Client: The target is a bacterial Na/Pi-cotransporter II-like protein: MVKKVLMCMIKMIDILESRQNLPAAGEVLYSSIKEAIQKNDKLSIDMEGVTSLPSILLNVSIGRIIDEDGVNTLKQYVSFVNITQQQAMRLRDYLNRYEQA

The starting antibody Fv, numbered sequentially along each chain, is: VH: EVQLVQSGAEVKKPGASVKVSCKASGYTFTDASIHWVRQAPGQGLEWIGYIYPYDDYTTYARKFQGRVTMTADTSTSTVYMELSSLRSEDTAVYYCARTSPRSFAKLDYWGQGTLVTVSS VL: DVQVTQSPSSLSASVGDRVTITCRSSQSLSAGSFLSYLSWYLHKPGKAPQLLIYETSKRASGVPDRFSGSGSGTDFTLTISSLQPEDFATYYCQQLSIESSTFGQGTKVEIK

The predicted pose of the binder on its target:
């Protein structure tokens, strides 16, 4: 049976604007990704409006997913849409640190 | 209105260099990369490389590494592509194209093209 | 480098036909667009290329809804649901990442 893919889409800017601090926003992003993995659903992360991706946000979110599930699992379940050049380069550079370690 | 306006046609001899300009307007120049793509007669589109004017990051297709240099002049909102050691196979129409400032994944506006002819 | 290969190289079709063009990448672009993206362009002689589809399935502004894109992993398609006379052109897929990009070799669509 072809798995029904509900388009799970979250807006990063909504997460960032709704939380008190970057670690708290990172926890929401982590939980969203973890839920998608557990349900075998794909998650699209809409990057519109995001001005920066500090390490403290990424370490709490996609860094933890990589530590727990691996980078290939992250790539399998997560897509970034509406991504700017700066955002894409930042994420590429962040991920390269894991691929070299 | 976003526009990319390229310099005029060039005729060059083998071994020379050519420098094509691409002047951007209608958007914040440093928000988007400028790609260069060419089409030789009877051939398909061929990607050459891009420059990101924000930090001058460049990347070139392996085929052109060592022969191409891209630069950006933010004061004039202009990108330059210089191709050296020209051969007859470099005869092509050269296009510049920008990425969308809101989406890296699309080349939404293109210049009119610049014909470069390399003949002995 | 990621290579992309289009099929067919050319085709002839009648107005109103459904046309499908495929693009296959040498490496998975995965359901994601995890920083590697696929787009489709239309190119007519004497004109600059025109973006049709980006991020696999999103239509660019002003592109008619008869154009659609789909696919994942290594296999992608462009579909023209009802071919029109103005759709005579050569179509290209493009893979794009931070480090590189590659165009397919093109598919020439001729109207009978």
């Amino acid at each position: 049976m072809v798995k029904k893919v509900l388009m799970c889409m979250i807006k990063m800017i909504d997460i960032l604007e709704s939380r008190q601090n970057l670690p708290a926003a990172g926890e929401v992003l982590y939980s969203s990704i973890k839920e998608a993995i557990q349900k075998n659903d794909k998650l699209s992360i809409d990057m519109e409006g995001v001005t920066s991706l500090p390490s403290i946000l990424l370490n709490v979110s996609i860094g933890r997913i990589i530590d727990e599930d691996g980078v290939n699992t992250l790539k399998q379940y997560v897509s970034f849409v509406n991504i700017t050049q700066q955002q894409a380069m930042r994420l590429r550079d962040y991920l390269n640190r894991y691929e070299q370690a | 209105e976003v526009q990319l306006v390229q310099s005029g046609a060039e005729v060059k001899k083998p071994g020379a260099s050519v420098k094509v300009s691409c002047k951007a307007s209608g958007y914040t120049f440093t928000d988007a990369s400028i790609h260069w793509v060419r089409q030789a007669p009877g051939q398909g589109l061929e990607w050459i490389g891009y420059i990101y004017p924000y930090d001058d990051y460049t990347t070139y297709a392996r085929k052109f590494q060592g022969r191409v240099t891209m630069t950006a002049d933010t004061s004039t909102s202009t990108v330059y592509m210089e191709l050296s050691s020209l051969r007859s196979e470099d005869t092509a129409v050269y296009y510049c194209a920008r990425t969308s400032p809101r989406s890296f994944a699309k080349l939404d506006y293109w210049g009119q093209g610049t014909l470069v002819t390399v003949s002995s | 480098d990621v290579q992309v290969t289009q099929s067919p190289s050319s085709l002839s079709a009648s107005v109103g036909d459904r046309v499908t063009i495929t693009c296959r990448s040498s490496q998975s672009l995965s359901a994601g667009s995890f920083l590697s993206y696929l787009s489709w362009y239309l190119h007519k002689p004497g004109k600059a290329p025109q973006l049709l589809i980006y991020e696999t399935s999103k239509r660019a502004s002003g592109v008619p809804d008869r154009f659609s894109g789909s696919g994942s992993g290594t296999d992608f398609t462009l579909t023209i649901s009802s071919l029109q006379p103005e759709d005579f052109a050569t179509y290209y897929c493009q893979q794009l990442s931070i480090e590189s990009s590659t165009f397919g070799q093109g598919t020439k669509v001729e109207i009978k």

Consultant: All structures and binding outcomes here are computed predictions, not measurements.

Client: What happens with heavy Y54->S / heavy Y57->I / light E55->M / light I98->Q?

Consultant: This variant is a far poorer predicted binder than the start, our reference. The original residues reach target V81, N82, Q86, A88, M89 and R92. With all four changed, the antibody cannot be placed reliably, and no single substitution can be blamed.

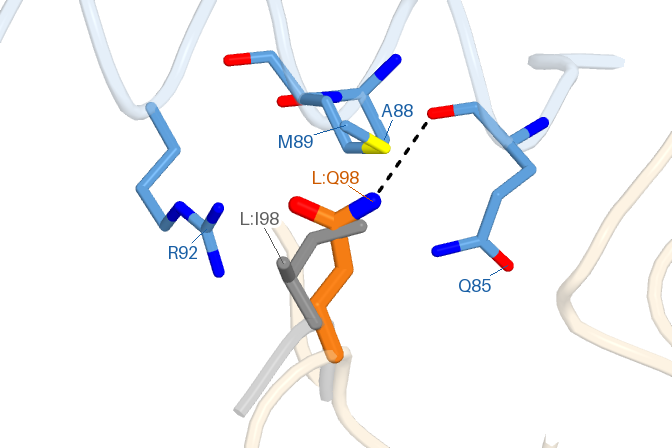
Light I98->Q near target Q85, A88, M89 and R92, with the old side chain gray, the new one orange and target residues blue. Dashes in these pictures mark polar contacts in a single prediction; the text counts only contacts that most of the models share.

Client: And heavy F104->H?

Consultant: It is computed to be strongly unfavorable. The phenylalanine lies against target I83, T84 and Q85, and its backbone hydrogen-bonds to that of I83. A smaller, more polar ring may support this pairing poorly, though the variant's placement is uncertain.

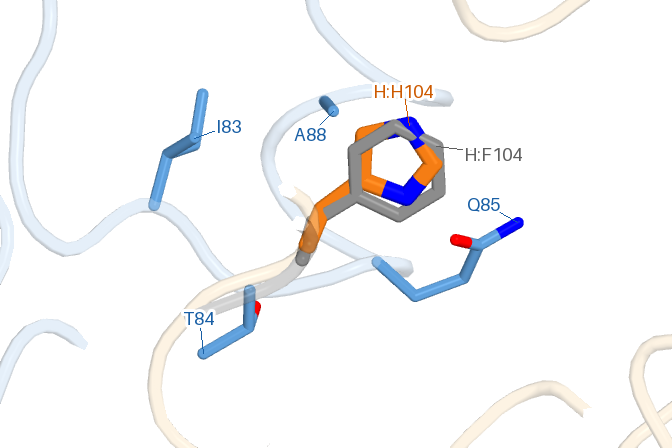
Heavy F104->H beside target I83, T84, Q85 and A88.

Client: What about heavy S33->E?

Consultant: That gives a much poorer predicted binder. The serine hydrogen-bonds to target Q85. No dependable complex emerges with glutamate, which is perhaps too long or too charged for this spot.

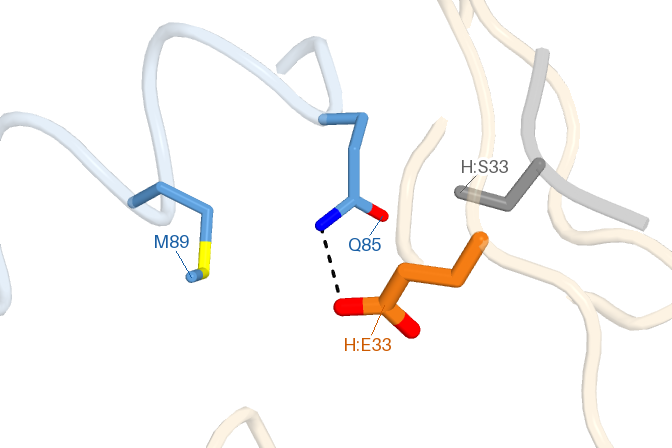
Heavy S33->E with target Q85 and M89.

Client: How does heavy Y52->H fare?

Consultant: It is computed to be unfavorable. Tyrosine covers target Q85, Q86 and M89 and hydrogen-bonds to Q86, whereas histidine reaches only Q85. Heavy S33 and Y54 also lose their contacts, suggesting that the larger ring steadies its neighbors.

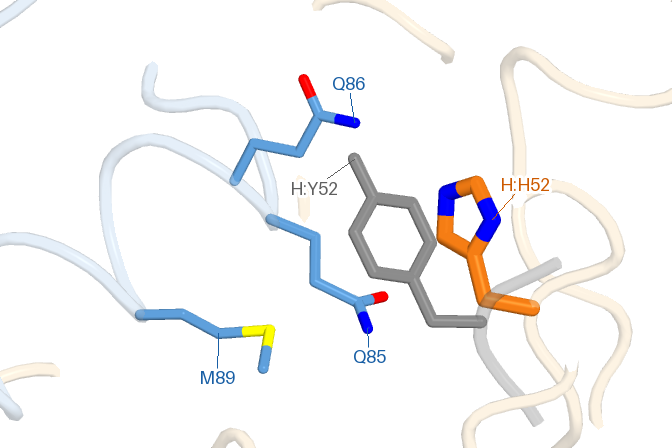
Heavy Y52->H near target Q85, Q86 and M89.

Client: And heavy Y57->N?

Consultant: Predicted binding is essentially unchanged, so the start remains the reference. Either side chain rests against target M89, which apparently does not require a ring here.

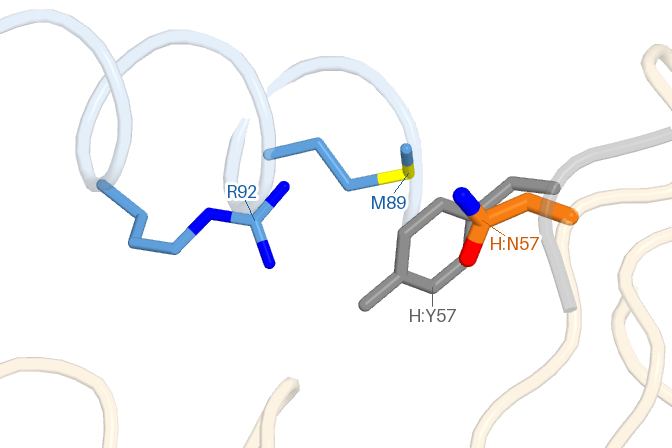
Heavy Y57->N with target M89 and R92.

Client: What does light I98->L do?

Consultant: It makes a better predicted binder, which becomes the reference. Leucine keeps the contacts with target A88, M89 and R92 and adds Q85, although light L35 leaves target L91. Branching farther from the backbone may fit this helix face more closely.

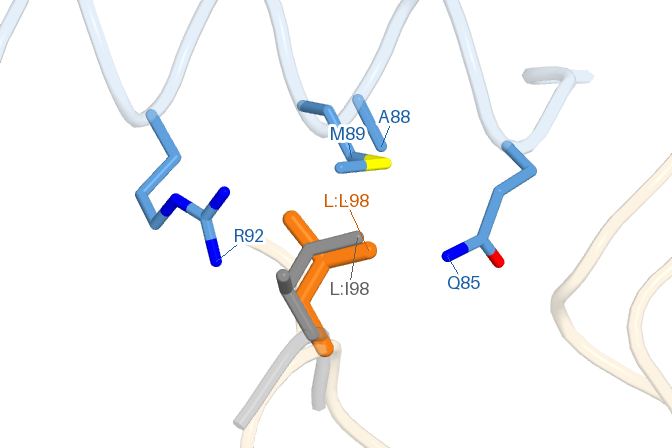
Light I98->L beside target Q85, A88, M89 and R92.

Client: How about heavy S103->Y?

Consultant: The substitution is computed to be unfavorable. Serine only grazes target N82 and I83, while tyrosine presses on N82 and hydrogen-bonds to target E48. However, heavy Y50 loses its packing against target Q85, as does heavy F104 against target A88, which may outweigh the gains.

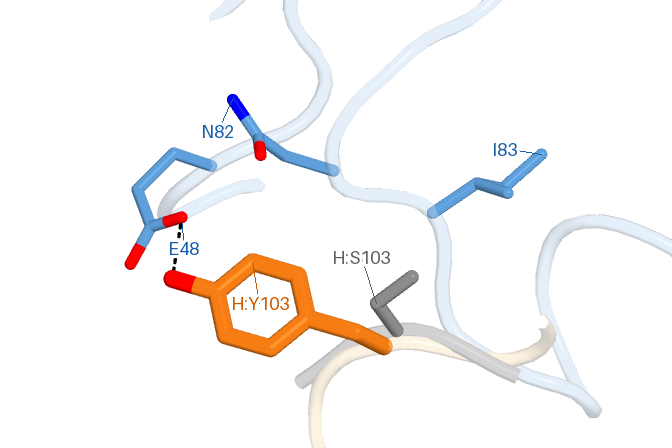
Heavy S103->Y near target E48, N82 and I83.

Client: And heavy Y52->L / heavy Y54->L / heavy Y57->F / light L98->W?

Consultant: Together they give a far poorer predicted binder. The replaced residues line the target helix from Q85 to R92. Tryptophan might crowd it and the leucines might cover less of it, but without a trustworthy structure or separate variants, the cause stays open.

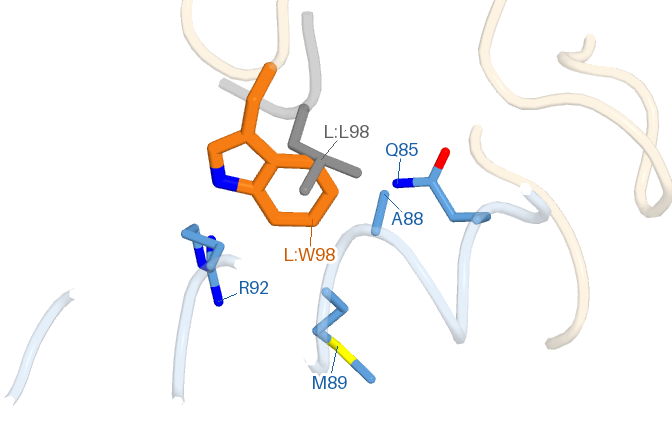
Light L98->W with target Q85, A88, M89 and R92.

Client: What comes of heavy S103->N?

Consultant: It is computed to be favorable and joins light L98 in the reference. Like serine, asparagine only brushes target N82 and I83, so its own contacts do not explain the gain. Neighboring heavy R102 forms a new salt bridge with target E48, possibly an indirect benefit.

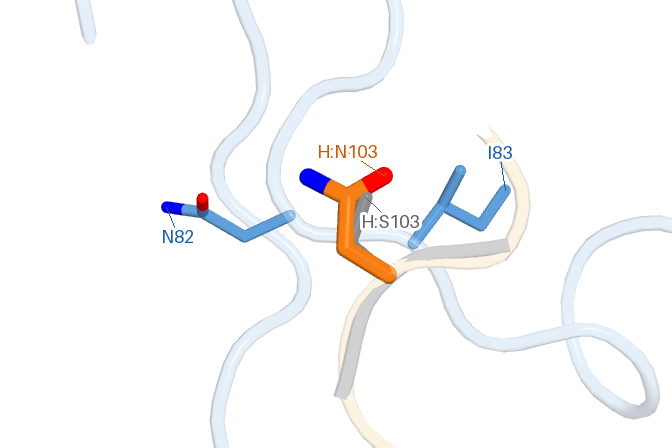
Heavy S103->N beside target N82 and I83.

Client: And light E55->V?

Consultant: This is a much poorer predicted binder. Glutamate lies along target V81 and hydrogen-bonds to the backbone of N82. Valine's short, nonpolar side chain cannot make that bond and scarcely reaches V81. The heavy R102 salt bridge also disappears, along with packing by heavy Y50 and light Y37.

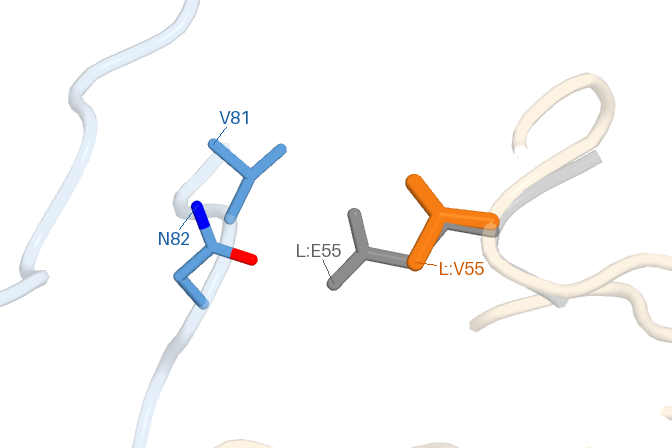
Light E55->V near target V81 and N82.

Client: What about heavy Y57->R / heavy F104->Y / light S30->T / light E55->D?

Consultant: The set is computed to be unfavorable. Heavy R57 and Y104 keep their predecessors' contacts, and light T30 stays peripheral. Light D55 retains the charge but loses the bond to target N82, while heavy Y50 and R102 lose hold of target Q85 and E48. The shorter acid is a plausible cause, though it is not isolated.

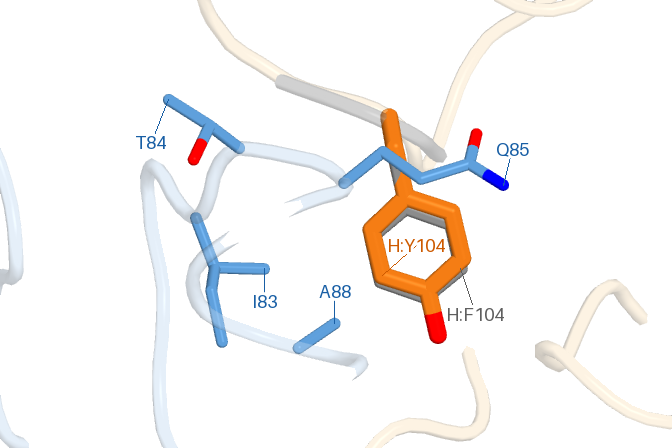
Heavy F104->Y with target I83, T84, Q85 and A88.

Client: How does heavy N103->L do?

Consultant: It yields a far poorer predicted binder. Leucine makes fuller contact with target N82 than asparagine does, so the contacts do not account for the drop. Taken with tyrosine, it suggests that this position prefers small polar residues.

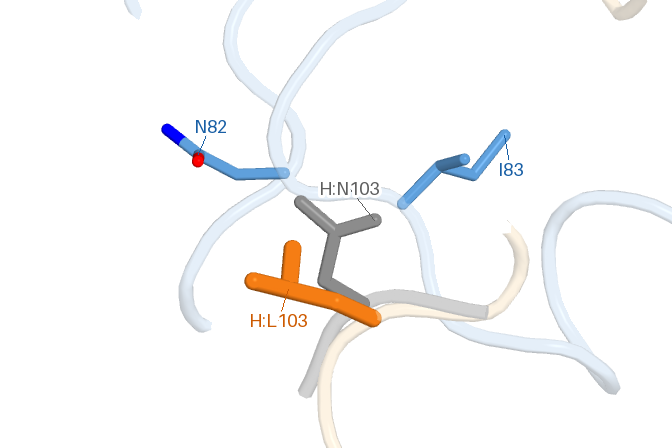
Heavy N103->L beside target N82 and I83.

Client: And heavy Y52->F / heavy Y57->D / light A31->G / light L98->I?

Consultant: The combination is computed to be about neutral, and the reference stands. Heavy F52 loses the hydrogen bond to target Q86 but still covers Q85, Q86 and M89, and heavy D57 still meets M89. Light G31 gives up target Q76, and light I98 trades target A88 for Q85. The ring at heavy 52 may matter more than its hydroxyl, although opposing effects could be cancelling.

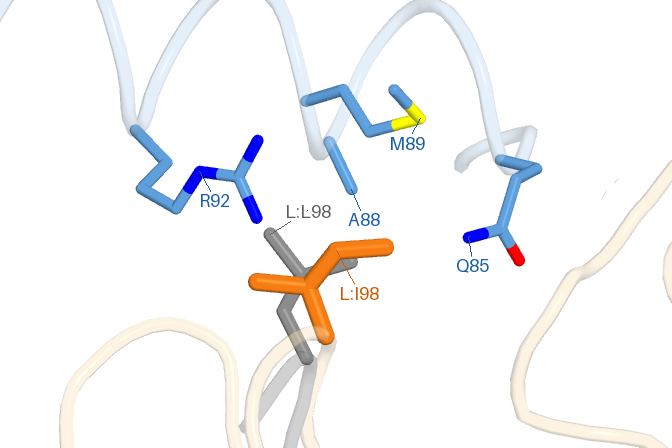
Light L98->I near target Q85, A88, M89 and R92.

Client: What happens with heavy Y52->P?

Consultant: The variant is a poorer predicted binder. Proline keeps only the contact with target M89, and the antibody shifts. Heavy T99 and P101 engage target Q85 in place of heavy Y50, and heavy Y54 leaves target Q86. The rearrangement apparently fails to make up for the aromatic ring.

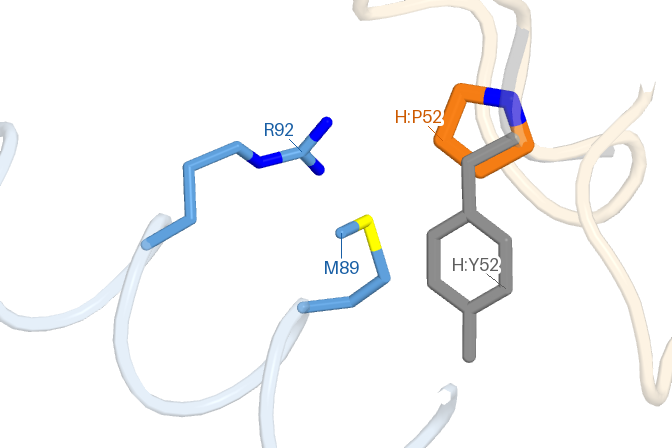
Heavy Y52->P with target M89 and R92, the old binder overlaid on the new pose.

Client: And light F34->H?

Consultant: That is computed to be highly unfavorable. Phenylalanine nestles among target K75, F80 and L95. Histidine stays against K75 and hydrogen-bonds to it, but loses the other two. A polar bond seems a poor exchange for covering that hydrophobic patch.

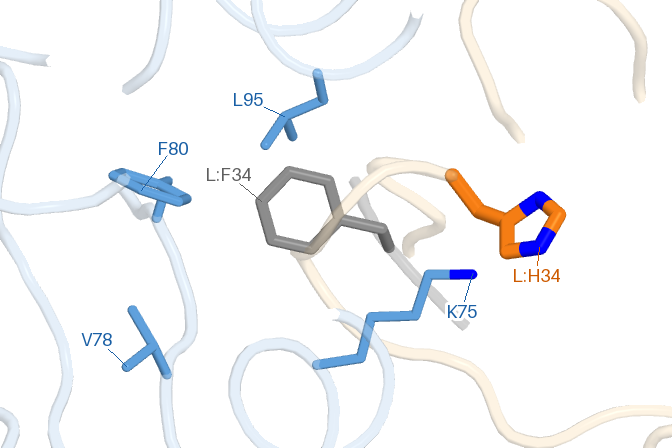
Light F34->H beside target K75, V78, F80 and L95.

Client: How about heavy D55->N / heavy N103->S / light S30->D / light A31->G?

Consultant: This is a better predicted binder and becomes the reference. Light D30 forms a salt bridge with target K42, which serine hardly reaches, and light L98 regains target Q85. Light G31 gives up target Q76, while heavy N55 and S103 only skim the surface. The new charge pair is a likely contributor, but the credit belongs to the whole set.

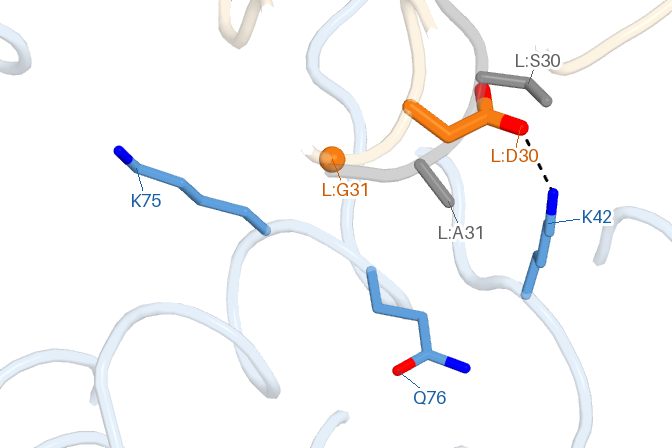
Light S30->D / light A31->G near target K42, K75 and Q76.

Client: Which design is best overall?

Consultant: That last variant, a far better predicted binder than the start. It carries heavy D55->N / light S30->D / light A31->G / light I98->L. Heavy 103 is serine again, yet the confidently modelled interface keeps the bridge from heavy R102 to target E48, so that bridge does not require asparagine there.

Its sequence is: VH: EVQLVQSGAEVKKPGASVKVSCKASGYTFTDASIHWVRQAPGQGLEWIGYIYPYNDYTTYARKFQGRVTMTADTSTSTVYMELSSLRSEDTAVYYCARTSPRSFAKLDYWGQGTLVTVSS VL: DVQVTQSPSSLSASVGDRVTITCRSSQSLDGGSFLSYLSWYLHKPGKAPQLLIYETSKRASGVPDRFSGSGSGTDFTLTISSLQPEDFATYYCQQLSLESSTFGQGTKVEIK

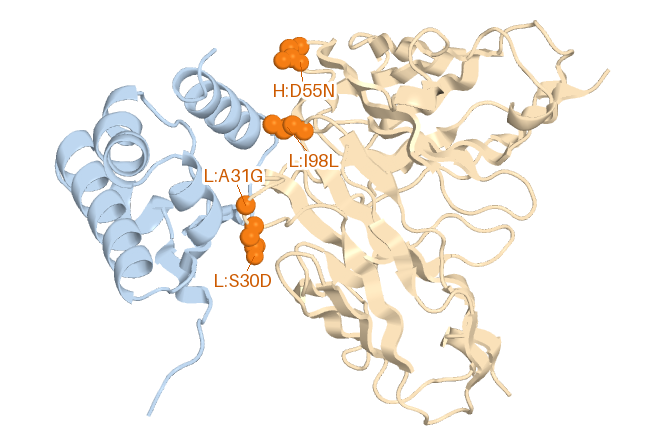
The whole final complex, with the target pale blue, the binder pale orange and side chains that differ from the start as orange spheres.

Client: So what does this target want from a binder?

Consultant: The predictions favor aromatic rings at three places: heavy 104 against target I83 to Q85, light 34 against target F80 and L95, and heavy 52 over target Q85, Q86 and M89. Leucine suits light 98 on that same helix.

Around this core, they favor polar groups of suitable reach. Heavy S33 and Y50 hydrogen-bond to target Q85, and light E55 and K58 to target N82. The best design also pairs light D30, light E99 and heavy R102 with target K42, R92 and E48, respectively, though no variant isolates those bridges.

Heavy 57 appears tolerant. The predictions argue against histidine at the three aromatic positions, proline at heavy 52, glutamate at heavy 33, bulky residues at heavy 103, and a shorter or nonpolar side chain at light 55.